The target is a SnoaL-like domain-containing protein from Actinomycetes.

Target sequence: MEEPITPSDLRTHPGHTPDDAEIHRHIGKLVDGLRAKDLDVLKRLYTPDVVSFDIEPPLRHVGIAAKLENWARVFLAFETVDYELRDLTFAIGGEVAFGHAYGRLSGVLRGGTRTSGMWVRVTFGMRKIDDTWLIAHDQVSVPLDIMSGRGVVDLEP

Starting minibinder: SELLEKLLEAAEDGDNEEVKEILAEYLEENKDSDDEEYQNVYSLAFIIVMFGAKLTEKDIEAMMQ

Predicted starting complex, target first:
């Protein structure tokens, strides 16, 4: 009876697939686009019909136009923007992938005020469309304190 | 406007909690609005929450004009 080596032993090397590398590069462009305040780069990272769940109302946004308009208003307020992702990981199957991370937006407002940022949970849903990985869904959240009904905004990864 | 004056008074006093309360009350009272003032108030609230900001008078004037 055999069993010296199983195929699963040889297939547990995340980060070595072409799709994994492409997805990580795609998210790298998101980080760079936010830091550069580059709406054109950011627009191209998403499907046109992206569904986004933001931290505040409304319940959802559909389409990239709403996302761009919100970013444009925020970017006009900032001299500099920084964005950090921690613990980004993806599971990939065929032409669909999902991932999650902790994210933090911060920066310096044009009036000189330095912001400290807030850690949020980020979930990405991605699809490969015409051989290109795009973000088709994202969600940003903080936990809710059940007793107070308030979001918990001071947690750190 | 009267909203802007209230926000500037709160920010001058350094009372960021009062700034947040003024914004939250306005957003609740006007939640079906889509005018420019509502969008500006929403952007201030977004910056406070998502960027962890304590807003100054300069910040508020820049965003509300």
């Amino acid at each position: 009876m055999e069993e010296p080596i199983t195929p699963s032993d040889l297939r547990t090397h995340p980060g070595h697939t072409p799709d994994d590398a492409e997805i990580h590069r795609h998210i790298g462009k998101l980080v760079d686009g936010l830091r550069a305040k580059d709406l054109d780069v950011l627009k191209r990272l998403y499907t046109p019909d992206v569904v986004s769940f933001d931290i505040e109302p409304p319940l959802r946004h559909v389409g990239i136009a709403a996302k761009l308009e919100n970013w444009a208003r925020v970017f006009l307020a900032f001299e500099t923007v920084d964005y950090e992702l921690r613990d980004l990981t993806f599971a990939i199957g065929g032409e669909v992938a999902f991932g999650h991370a902790y994210g933090r937006l911060s920066g310096v407002l044009r009036g000189g005020t330095r912001t400290s940022g807030m850690w949020v949970r980020v979930t990405f849903g991605m699809r490969k469309i015409d051989d290109t990985w795009l973000i088709a869904h994202d969600q940003v959240s903080v936990p809710l304190d059940i007793m107070s009904g308030r979001g918990v905004v001071d947690l750190e990864p | 406007s009267e909203l802007l004056e209230k926000l500037l008074e709160a920010a001058e006093d350094g009372d960021n909690e009062e700034v947040k309360e003024i914004l939250a009350e306005y957003l609740e009272e006007n939640k079906d609005s889509d005018d420019e003032e509502y969008q500006n108030v929403y952007s201030l609230a977004f910056i406070i929450v998502m960027f962890g900001a304590k807003l100054t008078e300069k910040d508020i004037e820049a965003m509300m004009q």

All structures and binding effects here are computational predictions, not experimental measurements.

## Trial 1: F51N

F51, on the binder's third helix, packed against target V74, F78, L105, S106 and T115. Swapping in asparagine left an equally good predicted binder, so the parent stayed. N51 hydrogen-bonded to target T115 and kept the backbone bonds to S116 and G117, while binder M50 gained one to target M118. These bonds may have offset the lost hydrophobic packing.

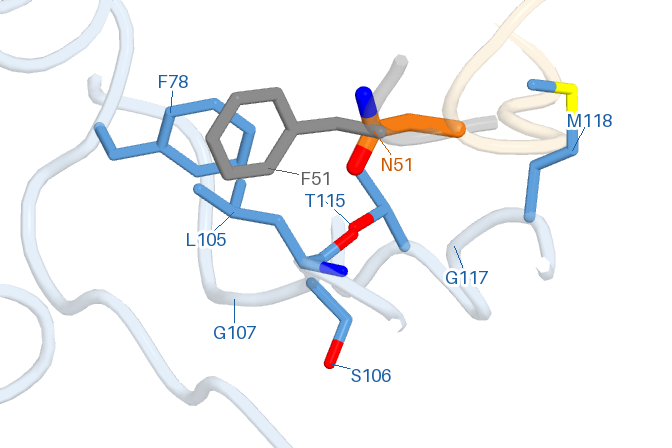
F51N near target F78, L105 and T115, with the old side chain gray, the new one orange and target residues blue. Here and below, any dashes link polar atoms that lie close in one sampled model; the text follows the consensus of the predictions, so the two can differ.

## Trial 2: D59E

D59, on the binder's fourth helix, touched target L109 and hydrogen-bonded to T113. The D59E mutant was predicted to bind less avidly than the parent, and could not be placed reliably. Glutamate keeps the charge but reaches farther, suggesting that this target loop suits aspartate's short length.

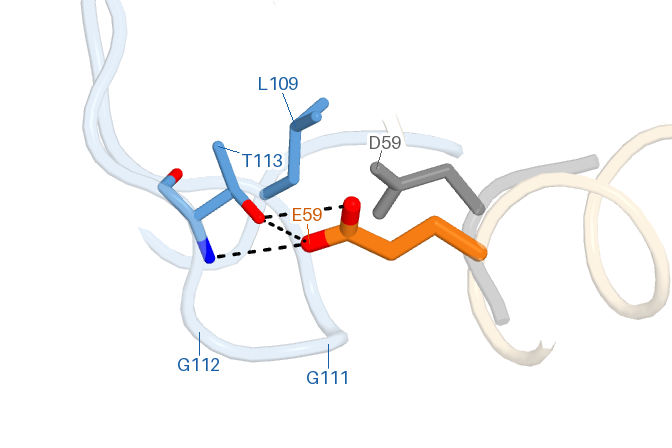
D59E beside target L109, G111, G112 and T113.

## Trial 3: M50Y/D59H

Binder M50 rested against target I55, and D59 bonded to target T113. The M50Y/D59H variant was expected to bind far less tightly than the parent. With no dependable model of the complex, the swaps could not be separated, though losing aspartate had already looked costly.

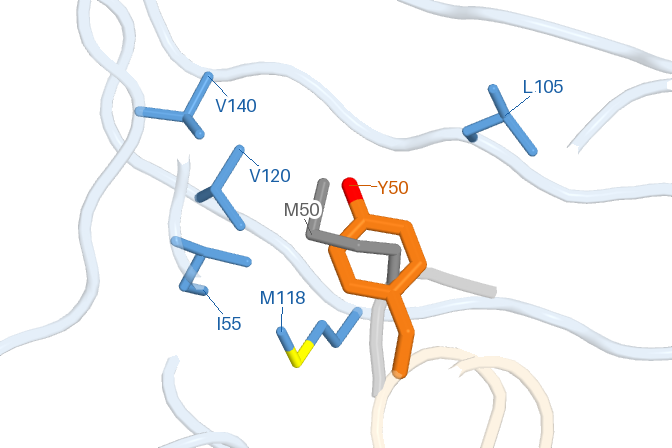
M50Y near target I55, L105 and M118.

## Trial 4: M50F

Binder M50, the partner of target I55, became phenylalanine. The predicted grip was about as before, and the parent stayed. F50 touched target M118 as well as I55, so this hydrophobic patch apparently had room for a ring without rewarding it.

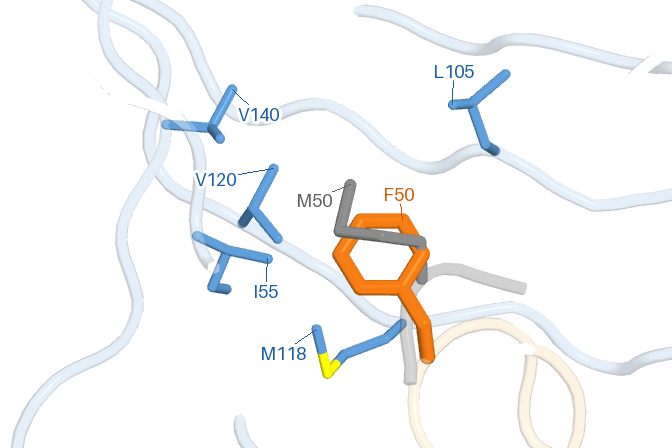
M50F near target I55, L105 and M118.

## Trial 5: V49Y/D59Q

Binder V49 lay against target M118, and D59 met target L109 and T113. Swapping in V49Y/D59Q left a much weaker predicted binder whose position was uncertain. Glutamine is longer than aspartate and uncharged, which may have disrupted the loop contact, but the bulky tyrosine could also have contributed.

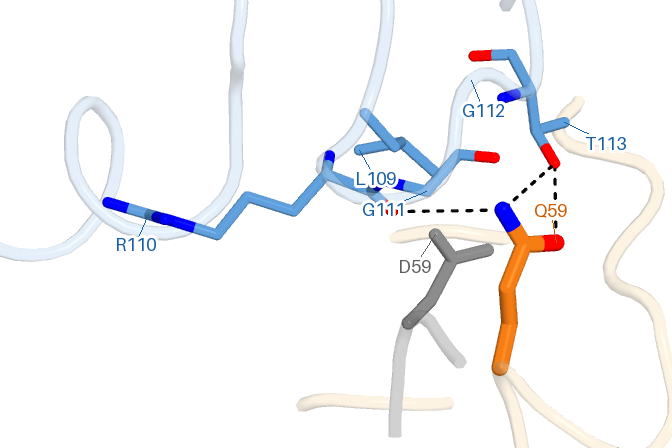
D59Q beside the target loop from L109 to T113.

## Trial 6: F46N/K54W

Binder F46 packed against target V74, while K54, in the loop after the third helix, only grazed target T113. The F46N/K54W mutant was predicted to bind far less avidly than the parent. No trustworthy pose emerged. Removing a hydrophobic contact or adding a large ring to the loop could each have hurt.

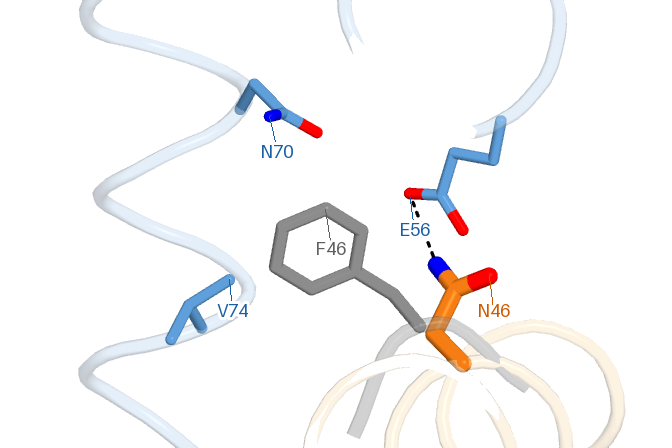
F46N near target E56, N70 and V74.

## Trial 7: L55W

L55, in the same binder loop, just brushed target L109. The L55W variant was expected to bind much less tightly than the parent, and lacked a convincing pose. So faint a contact does not explain the loss, though tryptophan may have distorted the loop.

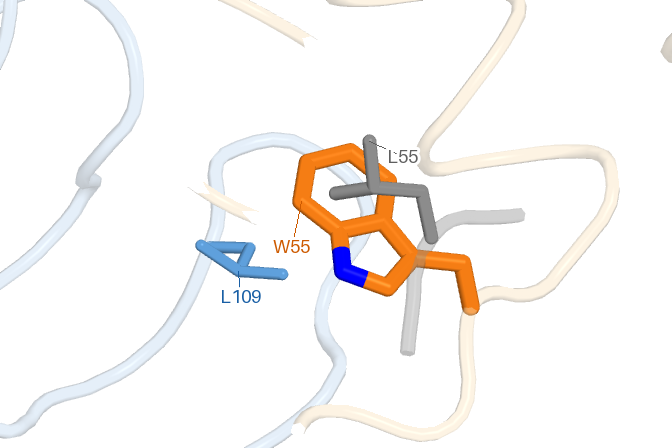
L55W beside target L109.

## Trial 8: A45H

Binder A45, on the third helix and without a steady target contact, became histidine. The modelled grip was essentially unchanged, so the swap was not kept. H45 hydrogen-bonded to target E56, and binder Q39 and Y42 gained contacts, but binder I47 lost target L109. The gains and the loss may have cancelled.

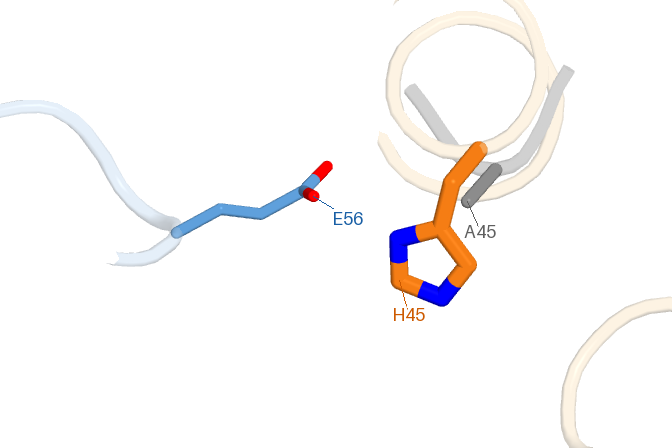
A45H beside target E56.

## Trial 9: F46I

Binder F46 again started out against target V74. Swapping in isoleucine gave about the same predicted affinity, and the parent stayed. I46 leaned on target E56 instead, suggesting that the ring was dispensable, at least with another hydrophobic side chain in its place.

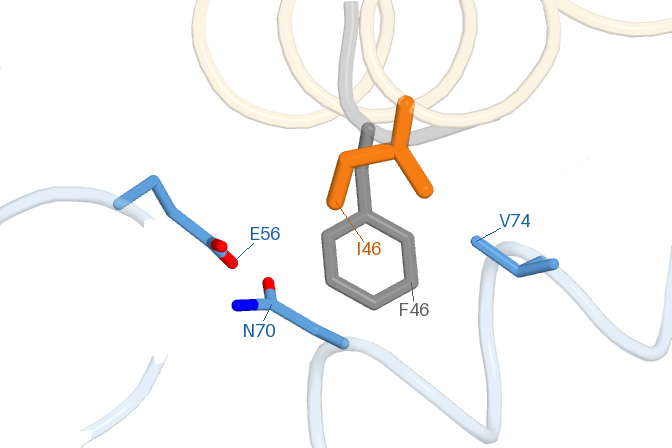
F46I near target E56, N70 and V74.

## Trial 10: I47T

Binder I47, on the third helix, packed against target F78 and L109. The I47T mutant was predicted to bind less avidly than the parent. Its placement was unresolved, but a smaller side chain bearing a hydroxyl probably suited these greasy neighbors poorly.

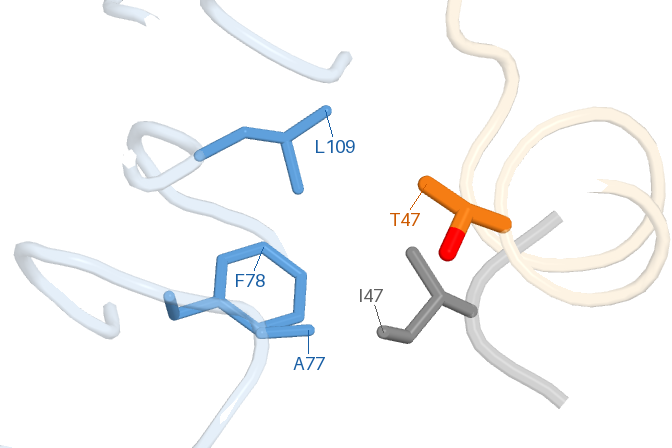
I47T near target A77, F78 and L109.

## Trial 11: N40L/M50I

Binder N40 had no lasting contact with the target, and M50 touched target I55. The N40L/M50I variant was expected to bind more tightly and became the parent. L40 still made no steady contact, while I50 kept target I55, added L105 and formed a backbone bond with M118. Isoleucine may have fitted the patch better, or leucine may have stabilized the helix, but neither was tested alone.

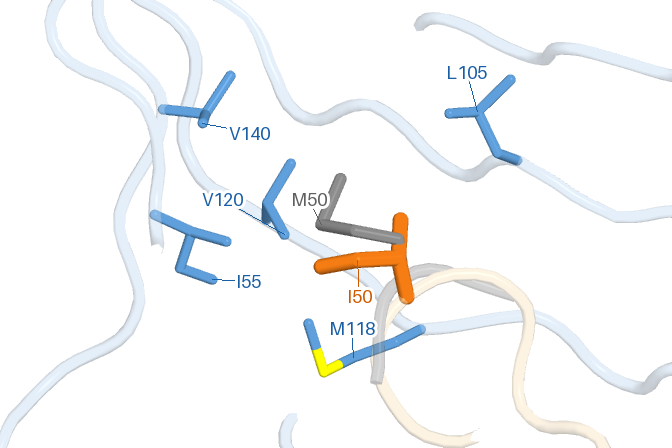
M50I near target I55, L105 and M118.

## Trial 12: K58Q/D59Y

On the binder's fourth helix, K58 touched target G111, and D59 met target L109 and T113. With K58Q/D59Y, the predicted grip loosened greatly, and the binding arrangement was unclear. Every replacement of D59 so far had accompanied a loss, making it the likelier cause, although K58Q could not be excluded.

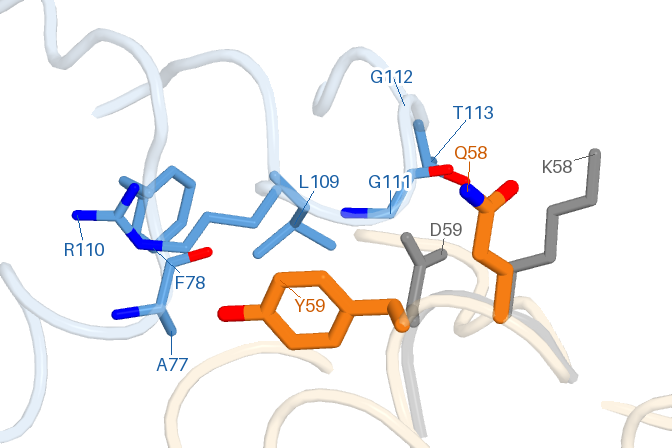
K58Q/D59Y, laid onto the parent's pose, beside target L109 to T113.

## Trial 13: I47E

In the current parent, binder I47 packed against target F78. Swapping in glutamate left a far weaker predicted binder with no reliable pose. The drop exceeded that for threonine, as might be expected from pressing a charge against a hydrophobic surface.

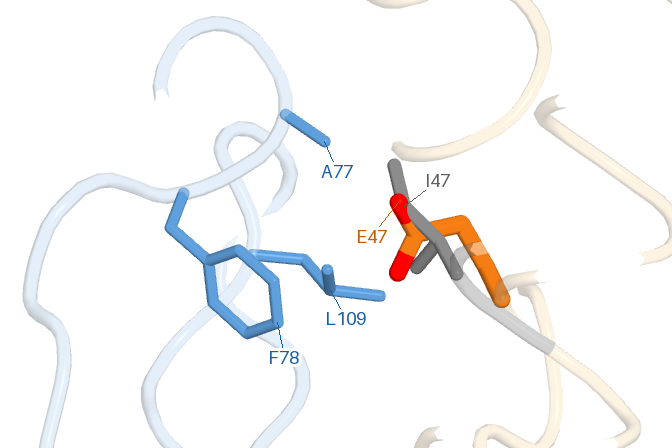
I47E near target A77, F78 and L109.

## Trial 14: L44M

Binder L44, on the third helix, made no steady target contact. The L44M mutant was predicted to bind more avidly and became the parent. M44 made none either, so contacts do not explain the gain. Packing within the binder may have changed.

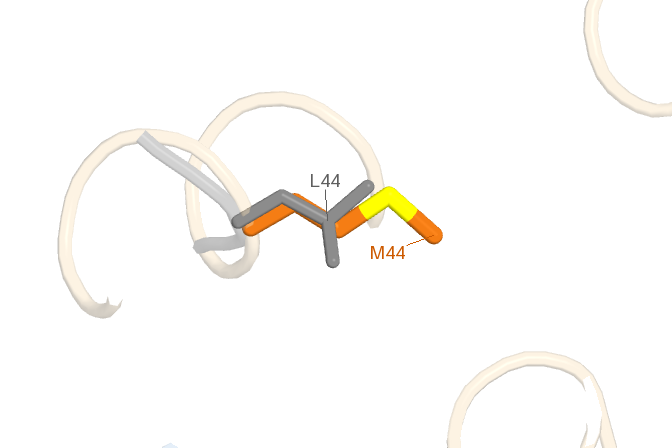
L44M, with no target residue close enough to be drawn.

## Trial 15: K54E

Binder K54, in the loop, only skimmed target T113. The K54E variant was expected to bind far more tightly and was carried forward. E54 still hardly touched T113, but on the third helix Y42, S43 and F46 gained packing against target N70, R73 and W71, respectively. The effect was probably indirect, with the reversed charge perhaps settling the loop or suiting nearby target arginines.

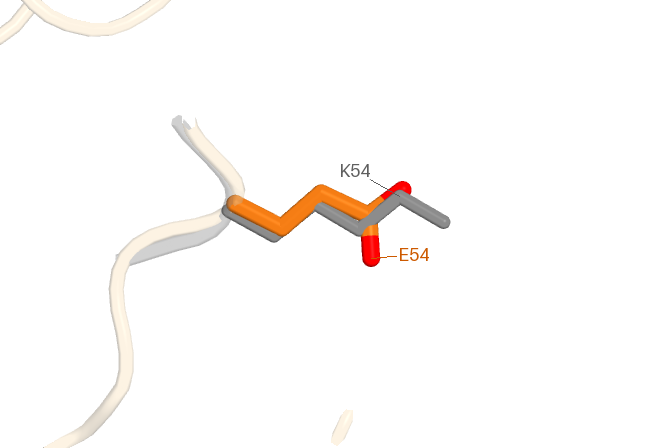
K54E, with no target residue near enough to be shown.

## Trial 16: M63I

Binder M63, on the fourth helix, packed against target A77 and was changed to isoleucine. The predicted grip loosened, so the parent stayed. I63 had no steady target contact, and binder Y42 gained packing on target E56 but lost N70 and its bond to P57. The shorter, branched side chain probably could not reach A77.

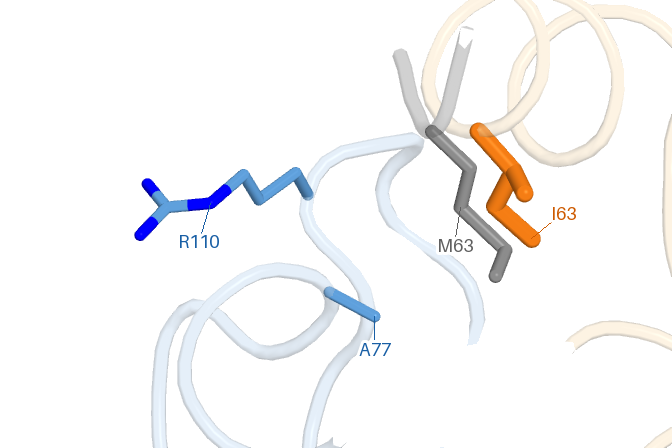
M63I near target A77 and R110.

## What the target wants

The best design carried N40L/L44M/M50I/K54E and was predicted to bind far better than the starting one, with a confidently modelled interface.

Final sequence: SELLEKLLEAAEDGDNEEVKEILAEYLEENKDSDDEEYQLVYSMAFIIVIFGAELTEKDIEAMMQ

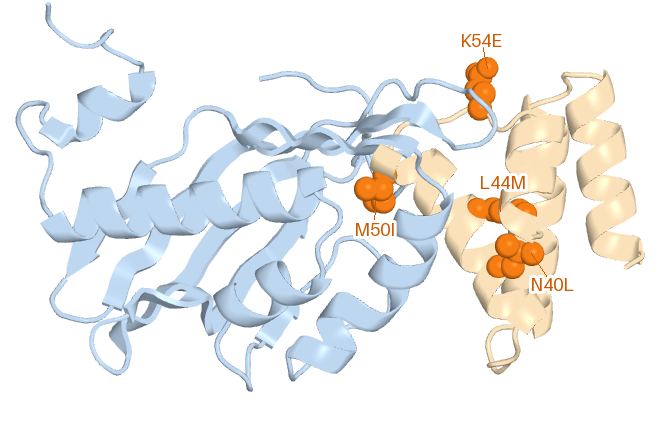
The final complex, with the target pale blue, the binder pale orange and the changed side chains as orange spheres.

The predictions favor a helix presenting hydrophobic side chains: binder 47 against target F78 and L109, 50 against I55, and 46 near W71 and V74. Positions 46 and 50 accepted either ring or aliphatic residues. Binder F51 packs broadly, yet asparagine did about as well, so the backbone bonds from binder 51 and 52 to target S116 and G117 may matter more. Binder Y42 adds hydrogen bonds to target E56 and P57.

On the fourth helix, the predictions favor a short aspartate at 59, bonding to target G112 and T113, and a long methionine at 63, reaching target A77. Away from direct contact, they favor glutamate at binder 54 and methionine at 44. They argue against polar or charged residues at 47, larger ones at 59, tryptophan at 55 and isoleucine at 63.